# Mutations in a nanobody designed against a Mur ligase C-terminal domain-containing protein

The target was a Mur ligase C-terminal domain-containing protein from unclassified Gemmatimonadota.

Target sequence: MPGRFDVRGRWIFDVAHNPDGARVLADTLREFDPPHPRRALVGVLGDKDYLGMIDCLTPAVDSFVFTLPDTAPERRRWDLGRLERELGGGGLAVSHEFEPQFERALERVQYDAATVIVTGSFHTVGDALARLPGFAPVG

Starting nanobody, numbered sequentially along the chain: QVQLVESGGGLVQAEGSLRLSCLVSGDIPDIGFLGWYRQAPGKQREFVARITSGGSIKYADSVRGRFTISKDNSKKTLYLQMGSLQPEDTAVYYCRLVADDDYWGQGTQVTVSS

Structure prediction before any mutation:
Amino acid sequence: MPGRFDVRGRWIFDVAHNPDGARVLADTLREFDPPHPRRALVGVLGDKDYLGMIDCLTPAVDSFVFTLPDTAPERRRWDLGRLERELGGGGLAVSHEFEPQFERALERVQYDAATVIVTGSFHTVGDALARLPGFAPVG
Amino acid sequence: QVQLVESGGGLVQAEGSLRLSCLVSGDIPDIGFLGWYRQAPGKQREFVARITSGGSIKYADSVRGRFTISKDNSKKTLYLQMGSLQPEDTAVYYCRLVADDDYWGQGTQVTVSS
């Protein structure tokens, strides 16, 4: 299954879902050195250490779009309102936006991006691949 | 009821050290993180450090390498060890706990003299 630093043109897909995975992704991004601006589409399950993930990724990206993968189980769904409170007060210095509608988030993350990183869960990577032309899963 | 009580502030010379404490009382399910923020006169409150329930730690760039956040679950206490203090660190320091609700302490003054 693709999803560990899966480079497809300007897209990088990684199923990191915890801080250890996010640290590896950030280190690999620094070594790979893809062009800026680097925009990250991030959707994480609510029961993960998602702040730890975001903090590990922050040095390697220029901005975030936080979203909700459609295929995530309802009871584990990320609460973006809580995330907004958690990041308030300057808790995240890099540019970021919250877009709960996955298709809109996928569109937003692409604007002016030289590199798009898609990460945070298996669900987020899968939902992105299913919606992008030429990347839809094969039977 | 949830209460956060900061202590350990005071007046200290530049290059000195202080240790702030934040005692957390009450039952709080599903904690997201505990953290420290500060507000200098005439400025907006700014992030200093946080530690998530999963143990991940983040520092503001301005304090990285000089400050250390930690917690002691048995004492229900969050700490901020502040070293190499500079006049720019002068502020009221606030403890924050984020769960389903957002809780703040009343703050403790830190003043760093040249």
């Amino acid at each position: 299954m693709p999803g560990r630093f899966d480079v497809r043109g300007r897209w990088i897909f990684d199923v990191a879902h915890n801080p250890d995975g996010a640290r590896v992704l950030a280190d690999t991004l620094r070594e790979f050195d893809p062009p800026h601006p680097r925009r990250a589409l991030v959707g994480v399950l609510g029961d993960k250490d998602y702040l730890g993930m975001i903090d590990c990724l922050t040095p390697a990206v220029d901005s975030f779009v936080f979203t909700l993968p459609d295929t995530a189980p309802e009871r584990r769904r990320w609460d973006l309102g809580r995330l907004e409170r958690e990041l308030g007060g300057g808790g995240l210095a890099v540019s970021h936006e919250f877009e709960p509608q996955f298709e809109r988030a996928l569109e937003r993350v692409q604007y002016d991006a030289a590199t798009v990183i898609v990460t945070g869960s298996f669900h987020t990577v899968g939902d992105a691949l299913a919606r992008l032309p030429g990347f839809a899963p094969v039977g | 009821q949830v209460q956060l009580v900061e202590s350990g502030g005071g007046l200290v010379q530049a290059e000195g050290s202080l240790r702030l404490s934040c005692l957390v009382s009450g039952d709080i399910p599903d904690i997201g993180f505990l953290g420290w923020y500060r507000q200098a006169p005439g400025k907006q409150r700014e992030f200093v450090a946080r530690i998530t329930s999963g143990g991940s730690i983040k520092y503001a760039d301005s304090v990285r390498g000089r400050f250390t956040i930690s917690k002691d679950n048995s004492k229900k206490t969050l700490y901020l060890q502040m070293g190499s203090l500079q006049p720019e660190d002068t502020a009221v320091y606030y403890c924050r706990l984020v769960a389903d609700d957002d809780y703040w302490g009343q703050g403790t003054q830190v003043t760093v003299s040249s």

All structures were predicted, and every binding outcome was inferred from them without measurement.

1. The first mutant combined R50H in CDR2 with V98R in CDR3. In the starting design, which served as the incumbent, binder R50 formed a salt bridge with target D55 and a hydrogen bond to the backbone of target G91, while binder V98 rested against target E86. The predicted effect on binding was a large reduction. No reliable pose emerged. Histidine is shorter than arginine and usually uncharged, so it may have forfeited the salt bridge, and the new arginine may have been repelled by target R82 and R85.

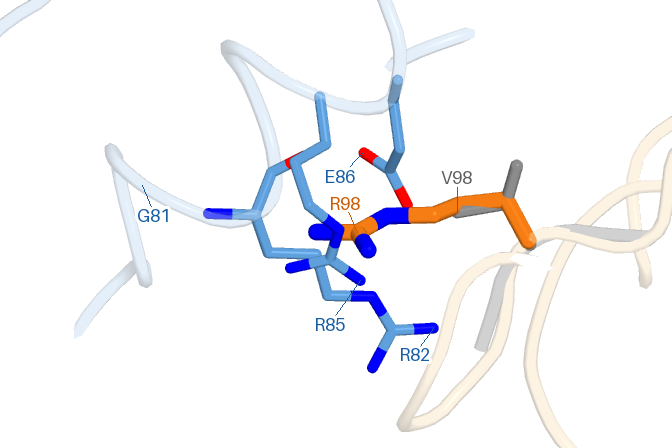
V98R, laid onto the earlier design's pose, beside target G81, R82, R85 and E86, with the old side chain gray, the new one orange and target residues blue. Only one of the repeated predictions is pictured each time, with dashes for its possible hydrogen bonds; a bond that most other predictions lack is treated as absent in the text.

2. V98L altered only the CDR3 valine that lay against target E86. The mutant's affinity was estimated to be lower than the incumbent's, and the starting design was kept. The complex again could not be modelled with confidence. Since both leucine and arginine are longer than valine, limited room was a possible, though unconfirmed, explanation.

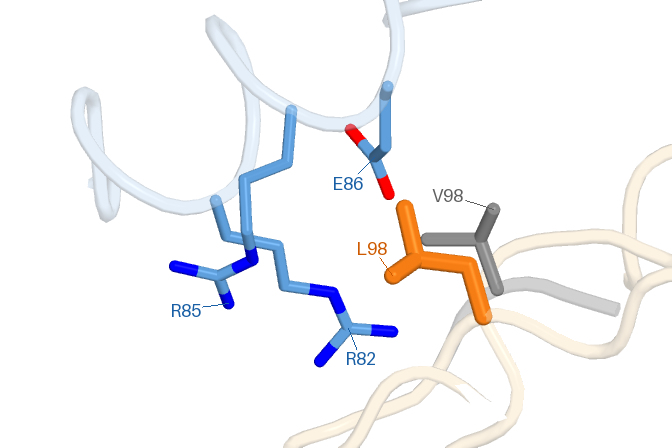
V98L beside target R82, R85 and E86.

3. I31M replaced a CDR1 isoleucine that only grazed target R82. The model expected binding to rise sharply, and this mutant became the incumbent. The methionine itself made no stable contact with the target. A backbone hydrogen bond to target R82 appeared at binder V98 and disappeared at A99, while binder R50 and T52 lost their hydrogen bonds to target G91 and D49, respectively. These contacts did not account for the gain.

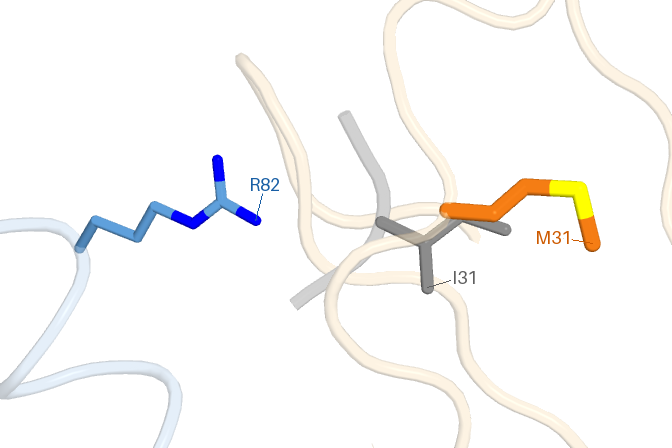
I31M beside target R82.

4. I28T and F33L in CDR1 were joined by A99P in CDR3. Binder I28 had no lasting target contact, F33 leaned on target L51 and E86, and A99 brushed target R82 and R85. Judged against the incumbent, the computed effect was a large reduction in binding, and the mutations were dropped. Each new residue had much the same contacts as its predecessor. Binder R50 and T52 recovered their hydrogen bonds, although R50 no longer packed against target L51. The small changes at the interface left the loss unexplained.

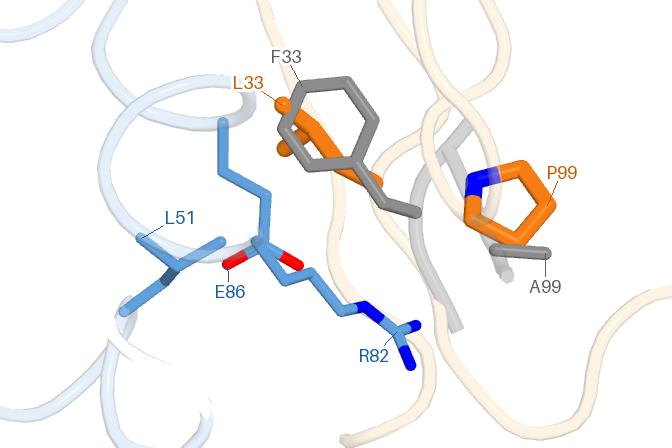
F33L and A99P among target L51, R82 and E86.

5. I57T in CDR2 was paired with D100E in CDR3. Binder I57 lay at the edge of contact with target D55, as did binder D100 with target R85. Affinity was estimated to be far below that of the incumbent, which stayed in place. T57 had no consistent partner, and the backbone of E100 formed a hydrogen bond with target R85, but its longer acidic side chain gained no salt bridge. The hydrogen bonds of binder R50 and T52 returned here too, so the contacts offered no clear cause.

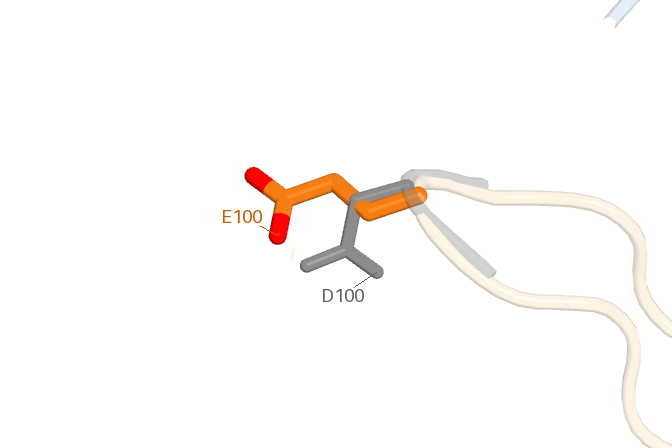
D100E, with no target residue close enough to be drawn.

6. This mutant carried F33N and L34M in CDR1 and G54Y in CDR2. Binder F33 packed against target L51 and E86, L34 had no steady partner, and G54 scarcely reached target D49. The model expected binding to rise, and all three mutations entered the incumbent. N33 stayed against target L51 and formed a hydrogen bond with E86, while M34 remained out of stable contact. Y54 lay along target K48 and D49 and made a hydrogen bond to the backbone of D47. Binder R50 and T52 regained their hydrogen bonds, and binder D30 lost a salt bridge with target R82. An amide suited to a carboxylate and a ring covering a target loop were both plausible sources of the gain, but neither was tested alone.

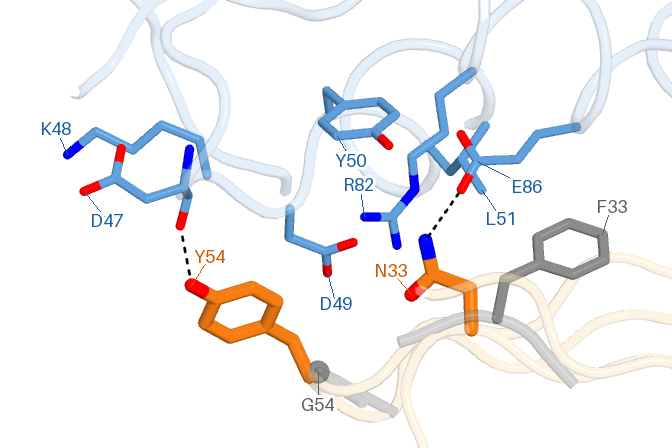
F33N and G54Y among target D47, K48, D49, Y50, L51, R82 and E86.

7. A99S and D100P changed adjacent CDR3 residues. The backbone of binder A99 was at this stage hydrogen-bonded to target R82, and binder D100 made only glancing contact with target R85. The predicted effect on binding was an improvement, and the pair was carried forward. S99 merely skimmed target R82, whereas P100 made a backbone hydrogen bond with R85. Proline restricts backbone rotation and may have held the loop in a suitable shape, although its contribution could not be separated from that of the serine.

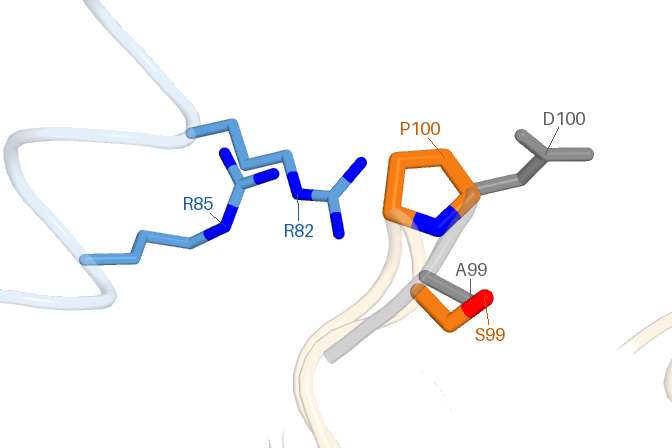
D100P and A99S beside target R82 and R85.

8. G32S added a side chain to a CDR1 glycine that had no persistent contact with the target. The mutant's affinity was estimated to be higher than the incumbent's, and it took over that role. The serine touched target R82 only lightly, and the new interactions arose elsewhere. Binder M31 settled against target D47 and made a backbone hydrogen bond to R82, and binder D102 formed a salt bridge with target R85. Replacing a flexible glycine probably helped by positioning the surrounding loop.

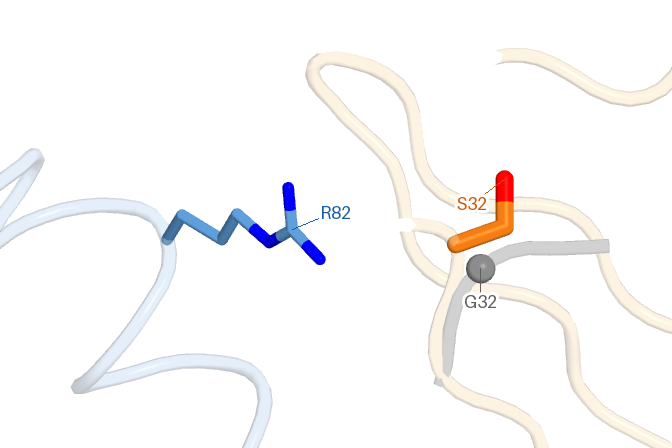
G32S beside target R82.

9. T52N replaced a CDR2 threonine that was hydrogen-bonded to target D49 and packed against both D49 and L51. The model expected binding to fall steeply, so the threonine was retained. N52 kept the hydrogen bond but neither packing contact. Binder M31 lost its hold on target D47 and R82, and binder N33 shifted its packing from target L51 to E86. New hydrogen bonds, from binder S32 to target R82 and from binder Y37 to the backbone of target G88, evidently did not compensate. Threonine's branched shape, with a methyl group beside the hydroxyl, appeared to matter as well as its polarity.

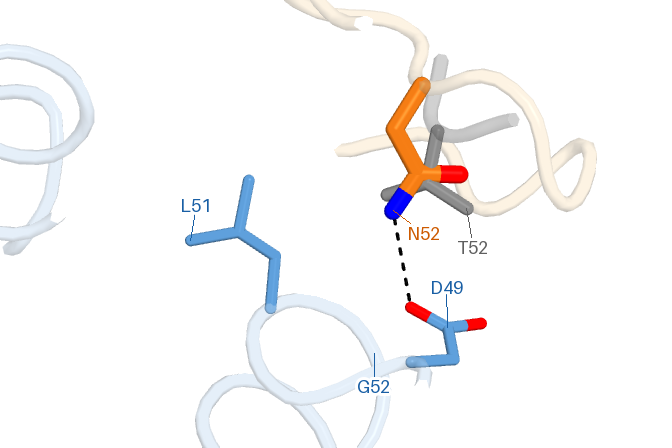
T52N beside target D49, L51 and G52.

10. R50L in CDR2 was combined with R96Y and S99Q in CDR3. Binder R50 packed against target L51, paired with D55 and bonded to the G91 backbone. Binder R96 was hydrogen-bonded to the backbone of target R85 despite their like charges, and the S99 backbone now bonded to target R82. The computed effect was a large reduction in binding, and the incumbent stood. With no dependable pose, the cause remained uncertain, though leucine could have supplied neither of the polar interactions of R50.

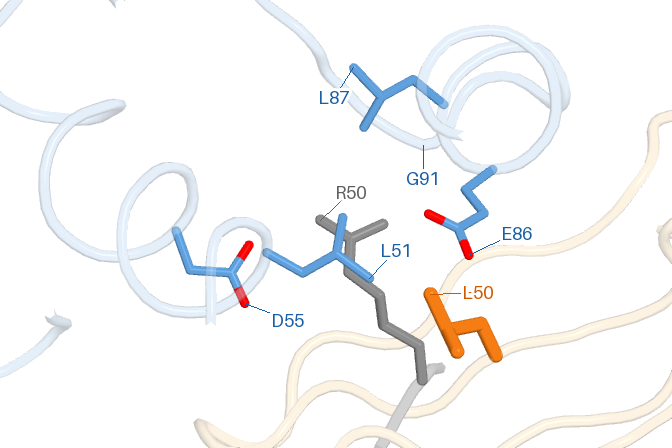
R50L among target L51, D55, E86, L87 and G91.

11. M31D, R50K and P100V altered one residue in each CDR. Binder M31 contacted target D47 and R82, R50 engaged target L51, D55 and G91, and the P100 backbone bonded to target R85. Affinity was estimated to be much lower than the incumbent's, and the mutant was set aside. D31 and V100 preserved the backbone hydrogen bonds, and D31 added a salt bridge with target R82 while losing contact with D47. K50 only brushed its target neighbors, and binder K58 took over the salt bridge with target D55. Packing was also lost between binder F47 and target G90, and between binder V98 and target R82. Lysine seemed to lack the reach and multiple hydrogen-bond donors of arginine, though the other mutations may have shared in the loss.

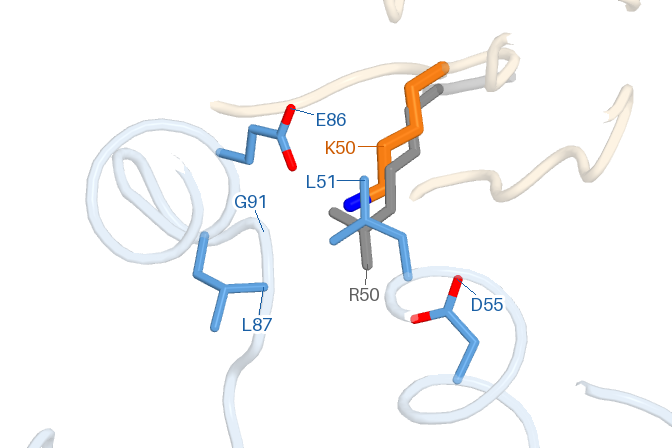
R50K among target L51, D55, E86, L87 and G91.

12. N33T and Y54M came together. Binder N33 lay against target L51 and bonded to E86, while Y54 covered target K48 and D49 and bonded to the D47 backbone. The model expected binding to fall markedly, and neither mutation was kept. T33 retained only the packing against target L51, and M54 only that against D49. Binder M31 lost both its contacts, while binder Y37 came to rest on target G89. The loss of a hydrogen bond at each mutated position was a likely contributor.

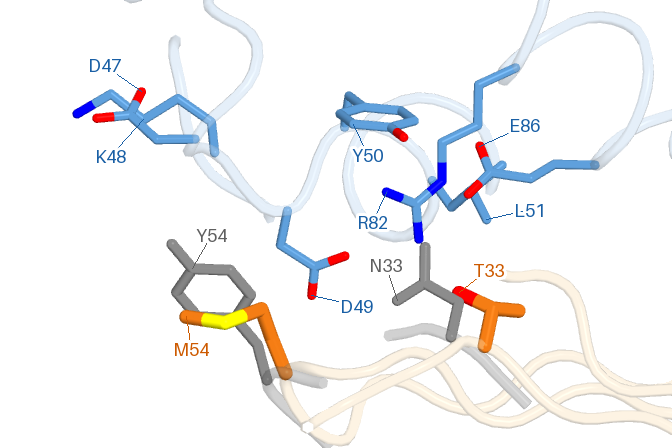
N33T and Y54M among target D47, K48, D49, Y50, L51, R82 and E86.

13. Y54S and S56G shortened two CDR2 side chains. Binder Y54 spanned target D47 to D49, and binder S56 was hydrogen-bonded to D49. The predicted effect on binding was a large reduction, leaving the incumbent unchanged. S54 packed against target D49 and bonded to it through both side chain and backbone, and binder S53 added another hydrogen bond to it. However, S54 no longer reached target D47 or K48, G56 had no stable contact, and binder M31 again disengaged. Extra bonds to one aspartate apparently could not replace broad coverage of the loop.

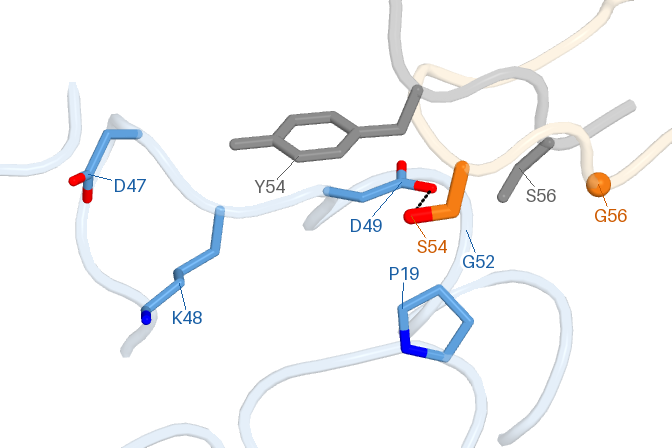
Y54S and S56G among target P19, D47, K48, D49 and G52.

14. N33Y changed only the CDR1 asparagine that touched target L51 and was hydrogen-bonded to E86. The mutant's affinity was estimated to be far lower than the incumbent's, so asparagine remained. Y33 packed against both target residues without making the hydrogen bond. Binder D30 and S32 gained polar contacts with target R82, but binder M31 lost its contacts and binder R50 its bond to target G91. The bulky ring probably displaced neighboring interactions while giving up a useful one of its own.

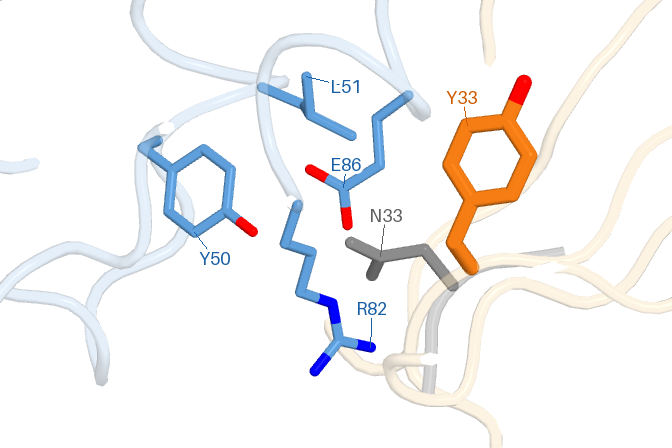
N33Y among target Y50, L51, R82 and E86.

15. Y54N and S56E replaced the CDR2 tyrosine lying along target D47 to D49 and the serine bonded to D49. The model expected binding to fall substantially, and the incumbent was retained. N54 packed against target D49 and made a backbone hydrogen bond to it, but missed D47 and K48. E56 left target D49 to lie against P19 and G52, forming a salt bridge with R23 while approaching the like-charged D20. Binder M31 lost its contacts, and binder R50 its packing against target L51. Reduced loop coverage and charge repulsion may both have outweighed the new ion pair.

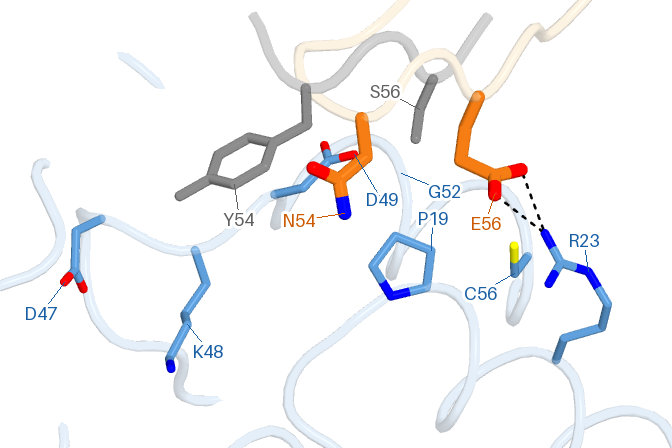
S56E and Y54N among target P19, R23, D47, K48, D49, G52 and C56.

The best design overall was mutant 8, which carried I31M, G32S, F33N, L34M, G54Y, A99S and D100P. Its interface was modelled with confidence, and it was predicted to bind far better than the starting nanobody.

Final sequence: QVQLVESGGGLVQAEGSLRLSCLVSGDIPDMSNMGWYRQAPGKQREFVARITSYGSIKYADSVRGRFTISKDNSKKTLYLQMGSLQPEDTAVYYCRLVSPDDYWGQGTQVTVSS

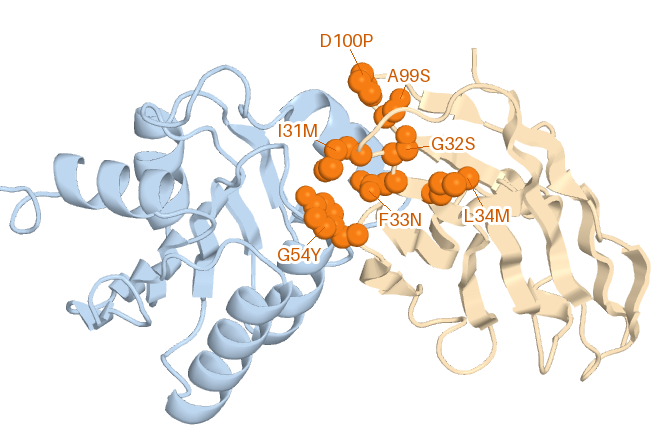
The whole final complex, with the target pale blue, the binder pale orange and the side chains that differ from the start shown as orange spheres.

On the target's D47–D49 loop, the predictions favored a large aromatic residue able to hydrogen-bond, binder Y54, with the small hydroxyl side chains of binder T52 and S56 addressing D49. At the neighboring helical surface, they favored arginine at binder position 50, linking target L51 and D55 to the G91 backbone, and asparagine at position 33, between target L51 and E86. Binder K58 lay against target D55 and framework F47 against the target's G89–G91 loop, but neither was varied.

Target R82 and R85 were held largely through hydrogen bonds involving backbone atoms, with binder M31, R96, V98, S99 and P100 taking part and D102 adding a salt bridge. Here the predictions favored a compact valine at binder position 98 and residues that may set loop shape, including M31, S32 and, together with S99, P100.

The predictions disfavored longer side chains at binder position 98, asparagine at 52 and tyrosine in place of N33. Every mutant that replaced binder R50 or Y54 was also expected to bind much more weakly, though each carried other mutations. Added salt bridges and hydrogen bonds did not bring a predicted gain when the existing packing was lost.